Client: The target is curli production assembly/transport component CsgE, from Alteromonadales.

Target sequence: MAQEIPISGLIIDSTISRQGHDFANQLSRFWQDIPNTFGKNVVVKEIILPQAGTQVDVIFDKKIIYRTNFGRRLLPLDEKVNQAVVRLVNAVAQTYAEEENPDLAGDEW

Starting nanobody, numbered sequentially along the chain: QVQLQESGGGLVQPGGSLRLSCAASGTISRIYLLGWYRQAPGKERELVASILNGGYIDYAESVEGRFTISRDNVKNTLYLQMNSLKPEDTAMYYCRDILRGSWGQGTQVTVSS

Folding the sequences together gives this model.
């Protein structure tokens, strides 16, 4: 069949903190519902900054598509997850467009 | 396979309001990210507003405070309430299933000065 779908990728949780794990876990719930990721993985990476708290990067296809900090500020976790999901959906959609229309890669959104 | 159809466009004076609708042929609650785009003459298509199936909303800076996106999962319809319209809002407006790339046909909004 010419329409066989590639194997979907994984969420790689490289976080250490409870906040990082909670973020990665919630993001994973979204990712498992995505029908086709073209075998590309998501990496959630944590960097601890001594004066600014934890920085979390969401990396898709070797690019940081979302960055946030878990500091002393009371920014809701679910809002951060939603922001990351929007960025991931757009990144996956761009990949899908490039696979279907290589000549149009990078110019339609 | 969801088909999308926009409606509600028209001619309106500056400061006026319009409400755009995007009717889906299938269940929109399974569409992760729905959005409204617009394309003015001679310009590229740009995102205006998007809404996740969980309700999170993102707006372009140029329309924030004036436009409101919403979805009705029972009626399978996406809405864009446009208030305080300006001539620069003149464009063809499209709805989109952003993840799967599906587009509607477009509905014209014209704000005449």
């Amino acid at each position: 069949m010419a329409q066989e779908i590639p194997i979907s990728g994984l969420i790689i949780d490289s976080t250490i903190s409870r906040q990082g794990h909670d973020f990665a876990n919630q993001l994973s719930r979204f990712w498992q519902d995505i029908p086709n990721t073209f075998g590309k993985n998501v990496v959630v990476k944590e960097i601890i900054l001594p004066q600014a708290g934890t920085q979390v990067d969401v990396i898709f296809d070797k690019k940081i598509i979302y960055r946030t900090n878990f500091g002393r500020r009371l920014l809701p976790l679910d809002e951060k997850v939603n922001q990351a999901v929007v960025r991931l959906v757009n990144a996956v959609a761009q990949t899908y467009a490039e696979e279907e229309n290589p000549d149009l890669a990078g110019d339609e959104w | 396979q969801v088909q999308l159809q926009e409606s509600g466009g028209g001619l309106v004076q500056p400061g006026g309001s319009l409400r755009l609708s995007c009717a889906a042929s299938g269940t929109i609650s399974r569409i992760y990210l729905l959005g409204w785009y617009r394309q003015a003459p001679g310009k590229e298509r740009e995102l205006v507003a998007s809404i996740l199936n969980g309700g999170y909303i993102d707006y372009a800076e140029s329309v924030e405070g004036r436009f409101t996106i919403s979805r009705d999962n029972v009626k399978n319809t996406l809405y864009l309430q446009m208030n305080s319209l300006k001539p620069e809002d003149t464009a063809m407006y499209y709805c989109r299933d952003i993840l799967r790339g599906s587009w509607g046909q477009g509905t014209q909004v014209t704000v005449s000065s």

All structures and effects here are predictions, and none rests on a binding measurement.

What does R96Q do in the nanobody's CDR3?

Consultant: Predicted affinity decreases. The binder's R96 has no stable contact with the target, yet with glutamine the complex cannot be modelled reliably. The contacts don't explain this loss.

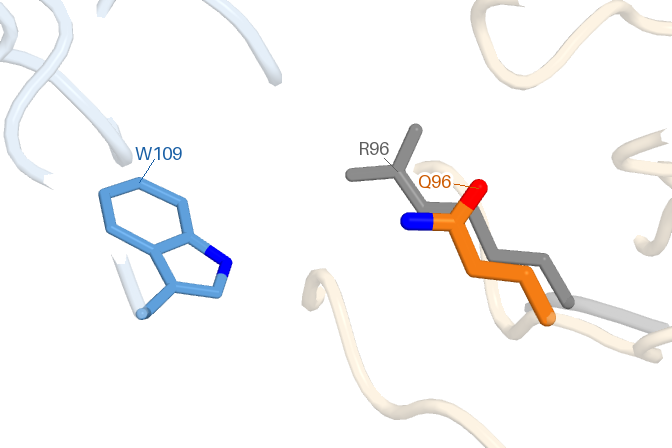
R96Q near target W109, with the old side chain gray, the new one orange and target residues blue. The close-ups each come from a single predicted structure, whose polar contacts are dashed; the description keeps to bonds found in a majority of the models.

Client: What about L99I, also in CDR3?

Consultant: Predicted affinity decreases sharply. Leucine rests against the target's nonpolar P35, V89 and V92, while isoleucine yields no trustworthy binding arrangement. Both are hydrophobic, so isoleucine's branch nearer the backbone may be the difficulty.

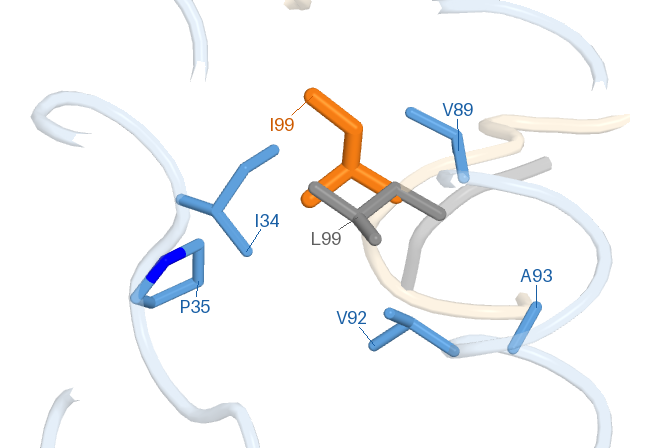
L99I with target I34, P35, V89, V92 and A93.

Client: And L99M?

Consultant: There is a large decrease in predicted affinity, and the binder's placement becomes uncertain. Methionine is unbranched and flexible, which suggests that this patch prefers leucine's particular shape.

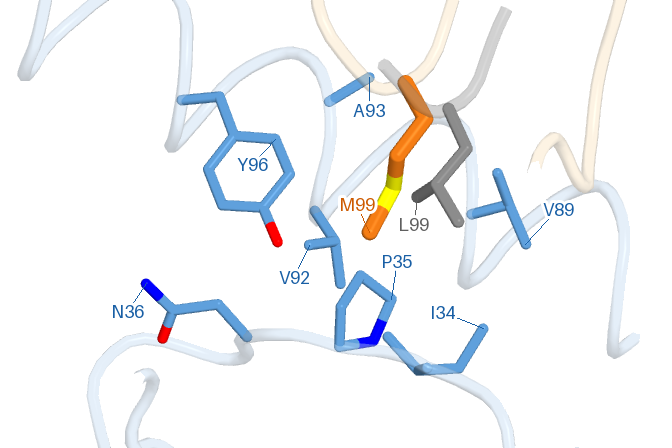
L99M with target residues including P35, V89, V92 and Y96.

Client: How does G54Y in CDR2 fare?

Consultant: Predicted affinity increases, and this variant becomes the parent. Glycine makes no lasting contact, whereas tyrosine lies against target F30 and hydrogen-bonds to target N82. Its ring and hydroxyl plausibly suit these aromatic and polar neighbours. The binder's Y56 also gains a hydrogen bond to target E79, and its R100 meets target Y96.

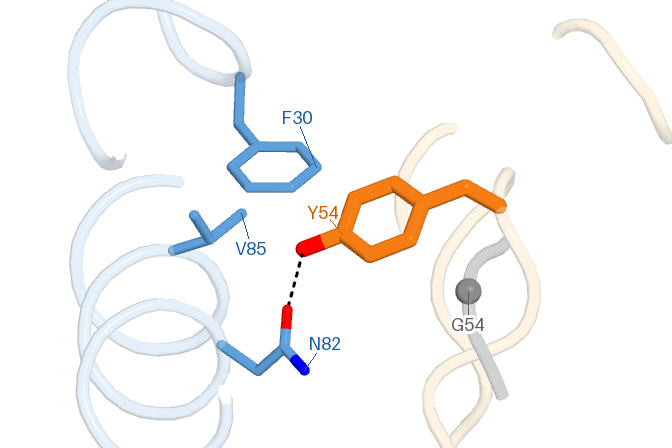
G54Y with target F30, N82 and V85.

Client: With Y54 in place, what does Y56K do?

Consultant: It decreases predicted affinity greatly. Besides bonding to E79, this CDR2 tyrosine covers the target's E79, N82 and V86. Lysine could in principle pair with the glutamate, but no dependable complex emerges, perhaps because it lacks the ring's broad surface.

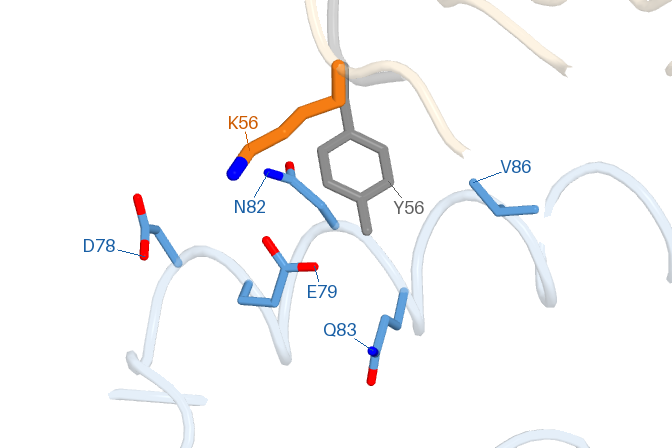
Y56K laid onto the parent's pose, with target E79, N82, Q83 and V86.

Client: What happens with I98M in CDR3?

Consultant: Predicted affinity decreases steeply, leaving the binding mode unresolved. Isoleucine only grazes target N90 and A93, too lightly to account for such a loss.

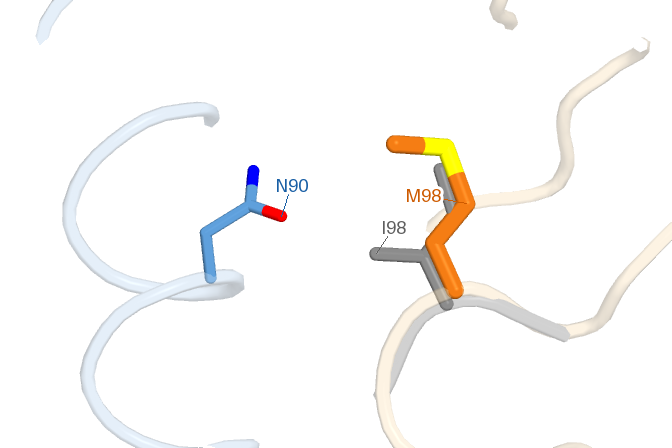
I98M laid onto the parent's pose, beside target N90.

Client: And Y56E?

Consultant: The decrease in predicted affinity is large, with no reliable placement. Glutamate removes the ring and would bring a negative charge near target E79. Since lysine also fares badly, losing tyrosine probably matters more than the sign of the charge.

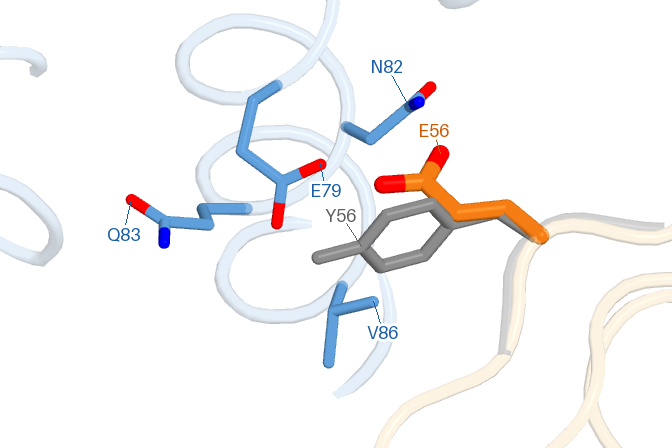
Y56E laid onto the parent's pose, with target E79, N82, Q83 and V86.

Client: What does L99E do?

Consultant: Predicted affinity decreases. In this parent, leucine sits against target V89, V92 and A93, while glutamate reaches only P35. The binder's R100 also leaves target Y96, although its L33 and I98 gain contact with target V86 and N90, respectively. A charge probably suits this nonpolar patch poorly, but the contacts don't explain why it costs less than the earlier hydrophobic replacements.

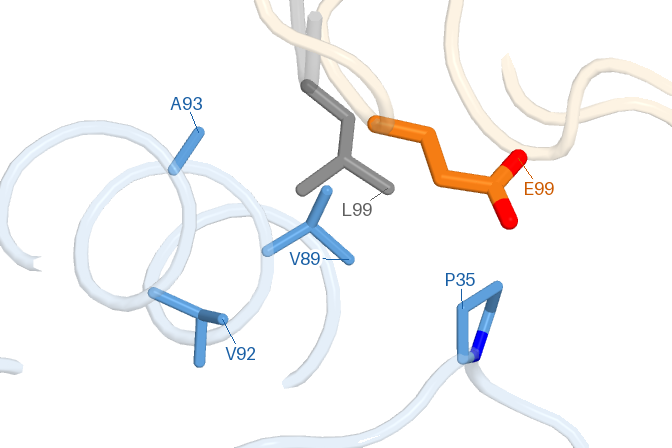
L99E with target P35, V89, V92 and A93.

Client: How about L99V?

Consultant: Predicted affinity decreases substantially, and the model settles on no convincing complex. Valine is shorter and branches near the backbone, so it may not span the target's V89, V92 and A93 as leucine does.

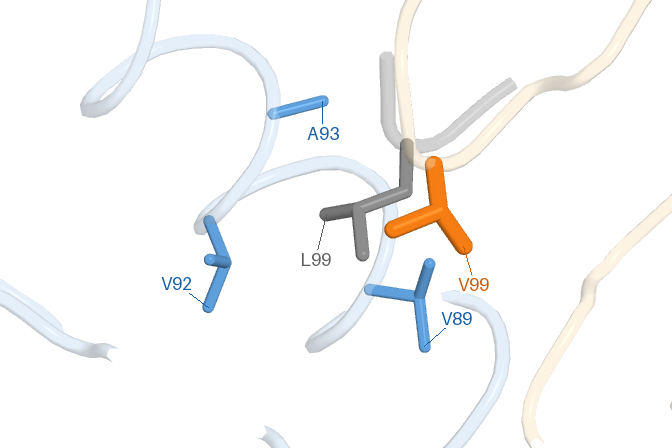
L99V laid onto the parent's pose, with target V89, V92 and A93.

Client: What comes of N53Y in CDR2?

Consultant: An increase in predicted affinity, so the parent now carries N53Y+G54Y. Asparagine has no consistent partner. Tyrosine leans against target D33 and hydrogen-bonds both to it and to the backbone of target F30. The larger side chain appears to bring polar groups within reach while adding contact surface.

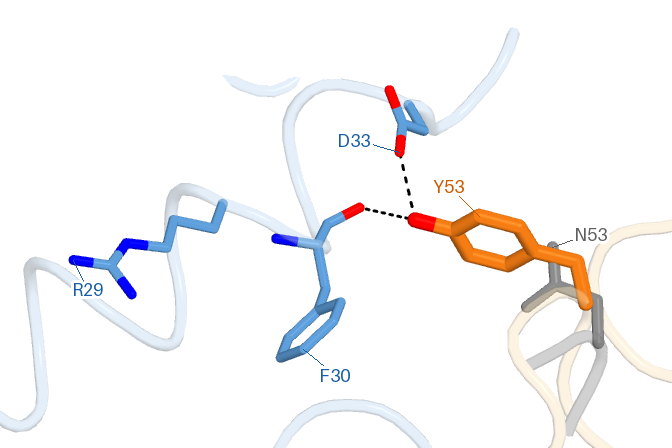
N53Y with target R29, F30 and D33.

Client: What does L99V do in this new parent?

Consultant: Again predicted affinity decreases sharply. Leucine now nestles among the target's I34, P35, V89, V92 and Y96, while the valine variant has no credible binding arrangement. Y53 apparently cannot compensate.

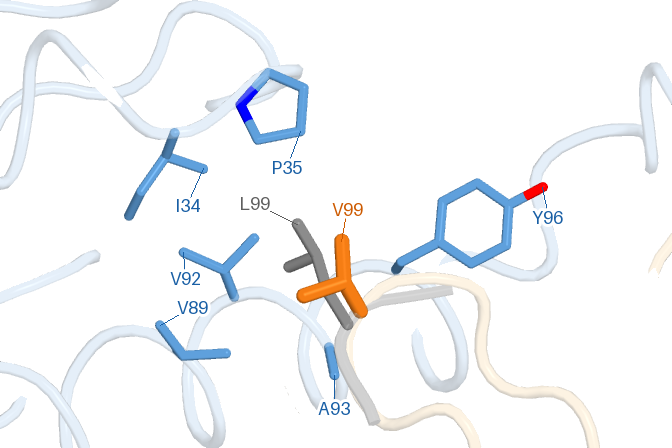
L99V with target I34, P35, V89, V92, A93 and Y96.

Client: And L99I in the same parent?

Consultant: It brings a large decrease in predicted affinity. Isoleucine keeps contact with target P35, V89 and Y96 but loses I34 and V92, suggesting a poorer fit. A new hydrogen bond from the binder's framework Y37 to target N90 does not make up the difference.

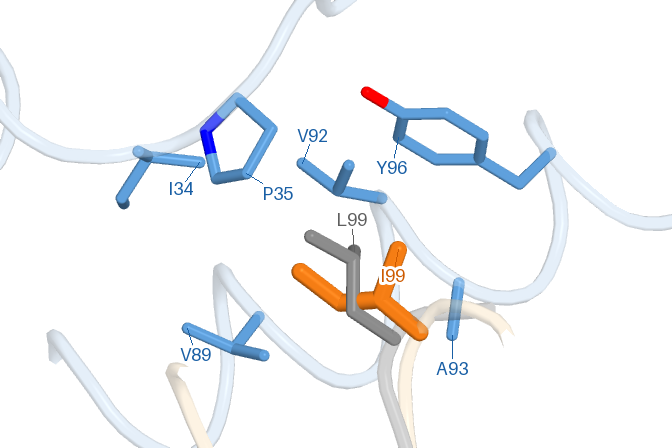
L99I with target I34, P35, V89, V92, A93 and Y96.

Client: What about Y56L?

Consultant: Predicted affinity decreases heavily, and the binder's position is uncertain. Leucine is nonpolar like target V86 but cannot hydrogen-bond to target E79. Together with lysine and glutamate, it suggests that this site wants both a ring and a hydrogen-bond donor, though no variant separates the two.

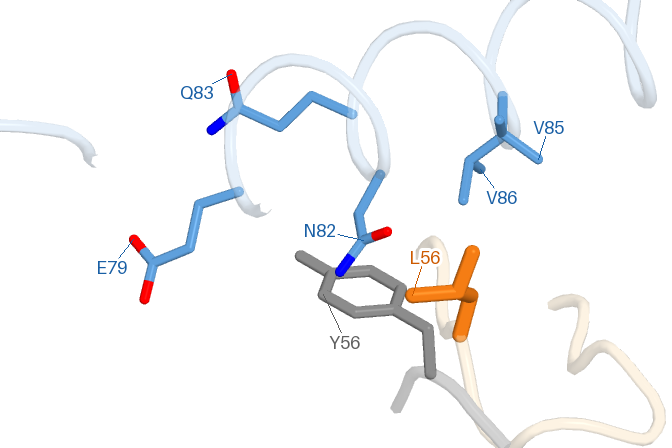
Y56L with target E79, N82, Q83, V85 and V86.

Client: How does Y32D in CDR1 turn out?

Consultant: Predicted affinity decreases greatly. Tyrosine hydrogen-bonds to the backbone of target F30 and touches target D33, I34 and V89. Aspartate holds no stable contact, plausibly because a short, negative side chain suits neither D33 nor the nonpolar residues. The binder shifts, and its Y53 and Y54 lose their hydrogen bonds to D33 and N82. Its R30 gains a salt bridge to D33 and its I31 meets F30 and D33, without offsetting the loss.

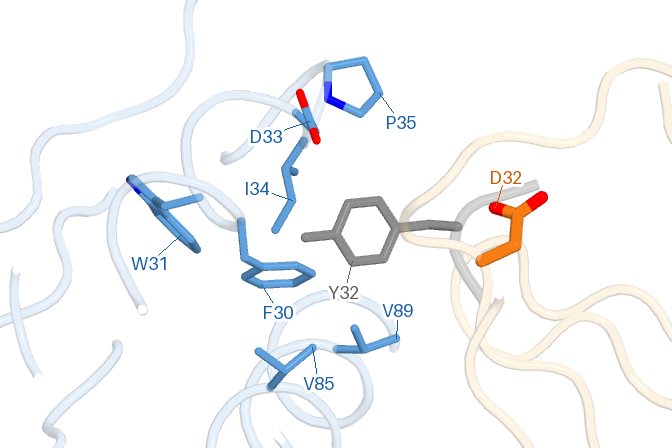
Y32D with target residues including F30, D33, I34 and V89.

Client: And Y32I?

Consultant: Predicted affinity increases, and I32 joins the parent. Isoleucine gives up tyrosine's hydrogen bond and its contacts with target D33 and V89, fitting instead against target F30 and I34. That bond is therefore dispensable, and nonpolar fit seems to be what counts here.

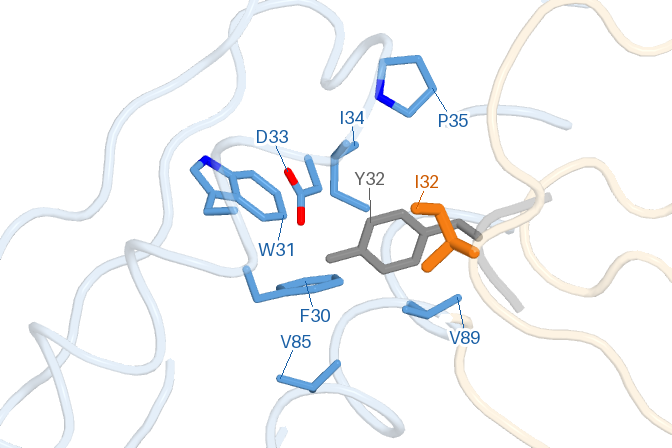
Y32I with target residues including F30, D33, I34 and V89.

Client: What is the effect of L52H in CDR2?

Consultant: A large decrease in predicted affinity. Leucine lies against target V85 and V86, whereas histidine leaves the complex poorly defined. Its flat, polar ring is probably a poor match for the valines.

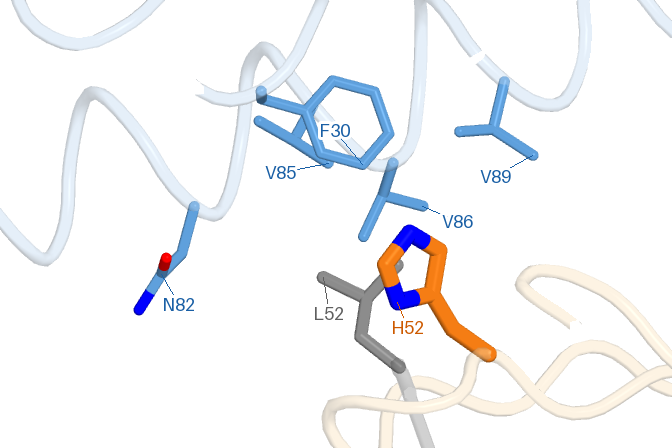
L52H with target F30, N82, V85, V86 and V89.

Client: What about I98V?

Consultant: Predicted affinity is essentially unchanged, so the parent keeps I98. Both residues just brush target V89, N90 and A93. Unlike methionine, both branch near the backbone, which may help maintain the loop's shape.

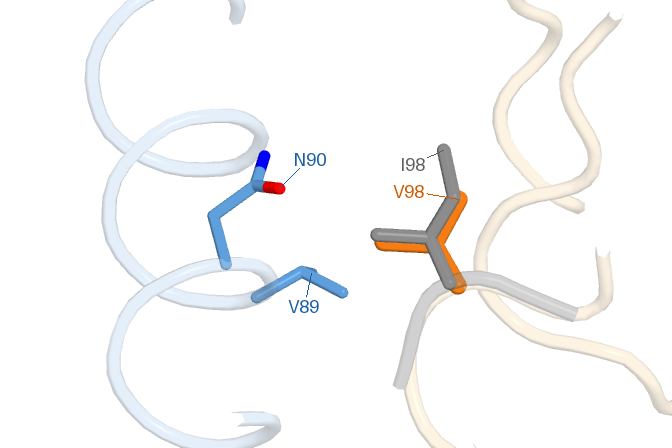
I98V with target V89 and N90.

Client: And L99I, now that the parent has I32?

Consultant: Predicted affinity decreases sharply here too. Like leucine, isoleucine touches target V89, V92 and Y96, but it trades P35 for I34, and the binder's R100 loses its contact with target Y96. A change in branching may thus disturb a neighbour as well.

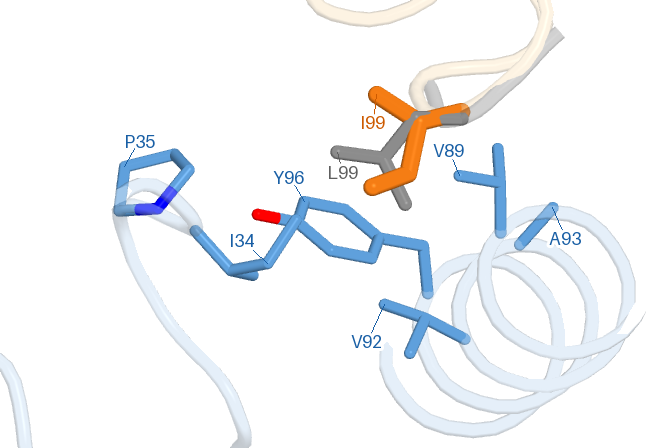
L99I with target I34, P35, V89, V92, A93 and Y96.

Client: Which design is best overall?

Consultant: The one carrying Y32I+N53Y+G54Y. Its predicted affinity is far higher than the starting nanobody's, and its interface is modelled with confidence.

Final sequence: QVQLQESGGGLVQPGGSLRLSCAASGTISRIILLGWYRQAPGKERELVASILYYGYIDYAESVEGRFTISRDNVKNTLYLQMNSLKPEDTAMYYCRDILRGSWGQGTQVTVSS

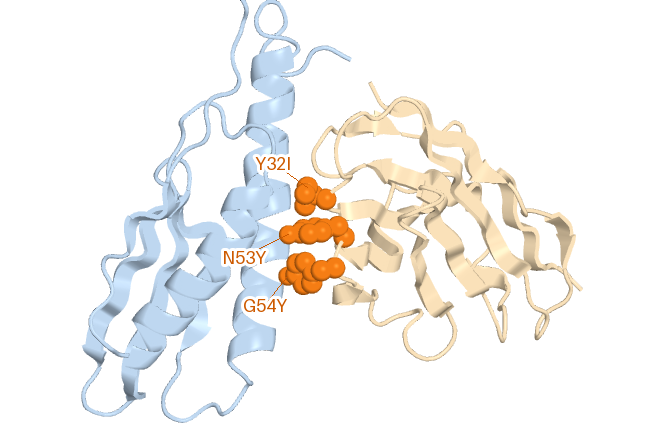
The final complex, with the target pale blue, the binder pale orange and the side chains that differ from the start as orange spheres.

Client: What does this target want from a binder?

Consultant: The predictions favor closely fitting nonpolar side chains, bordered by tyrosines that hydrogen-bond. The binder's L99 fits among target P35, V89, V92 and Y96, and no tested replacement matches it. The binder's I32 covers target F30 and I34, and its L52 covers V85 and V86. Its tyrosines at 53, 54 and 56 bond to target D33, N82 and E79, respectively. The binder's L33 against V89, R100 against Y96 and R30 salt bridge to D33 complete the interface, though none is tested by mutation.

On the binder, the predictions argue against aspartate at 32, histidine at 52, and lysine, glutamate or leucine at 56. They favor keeping R96 and either isoleucine or valine at 98, despite little or no target contact there. Above all, they favor leucine itself at 99, where even similar hydrophobic side chains cost a great deal.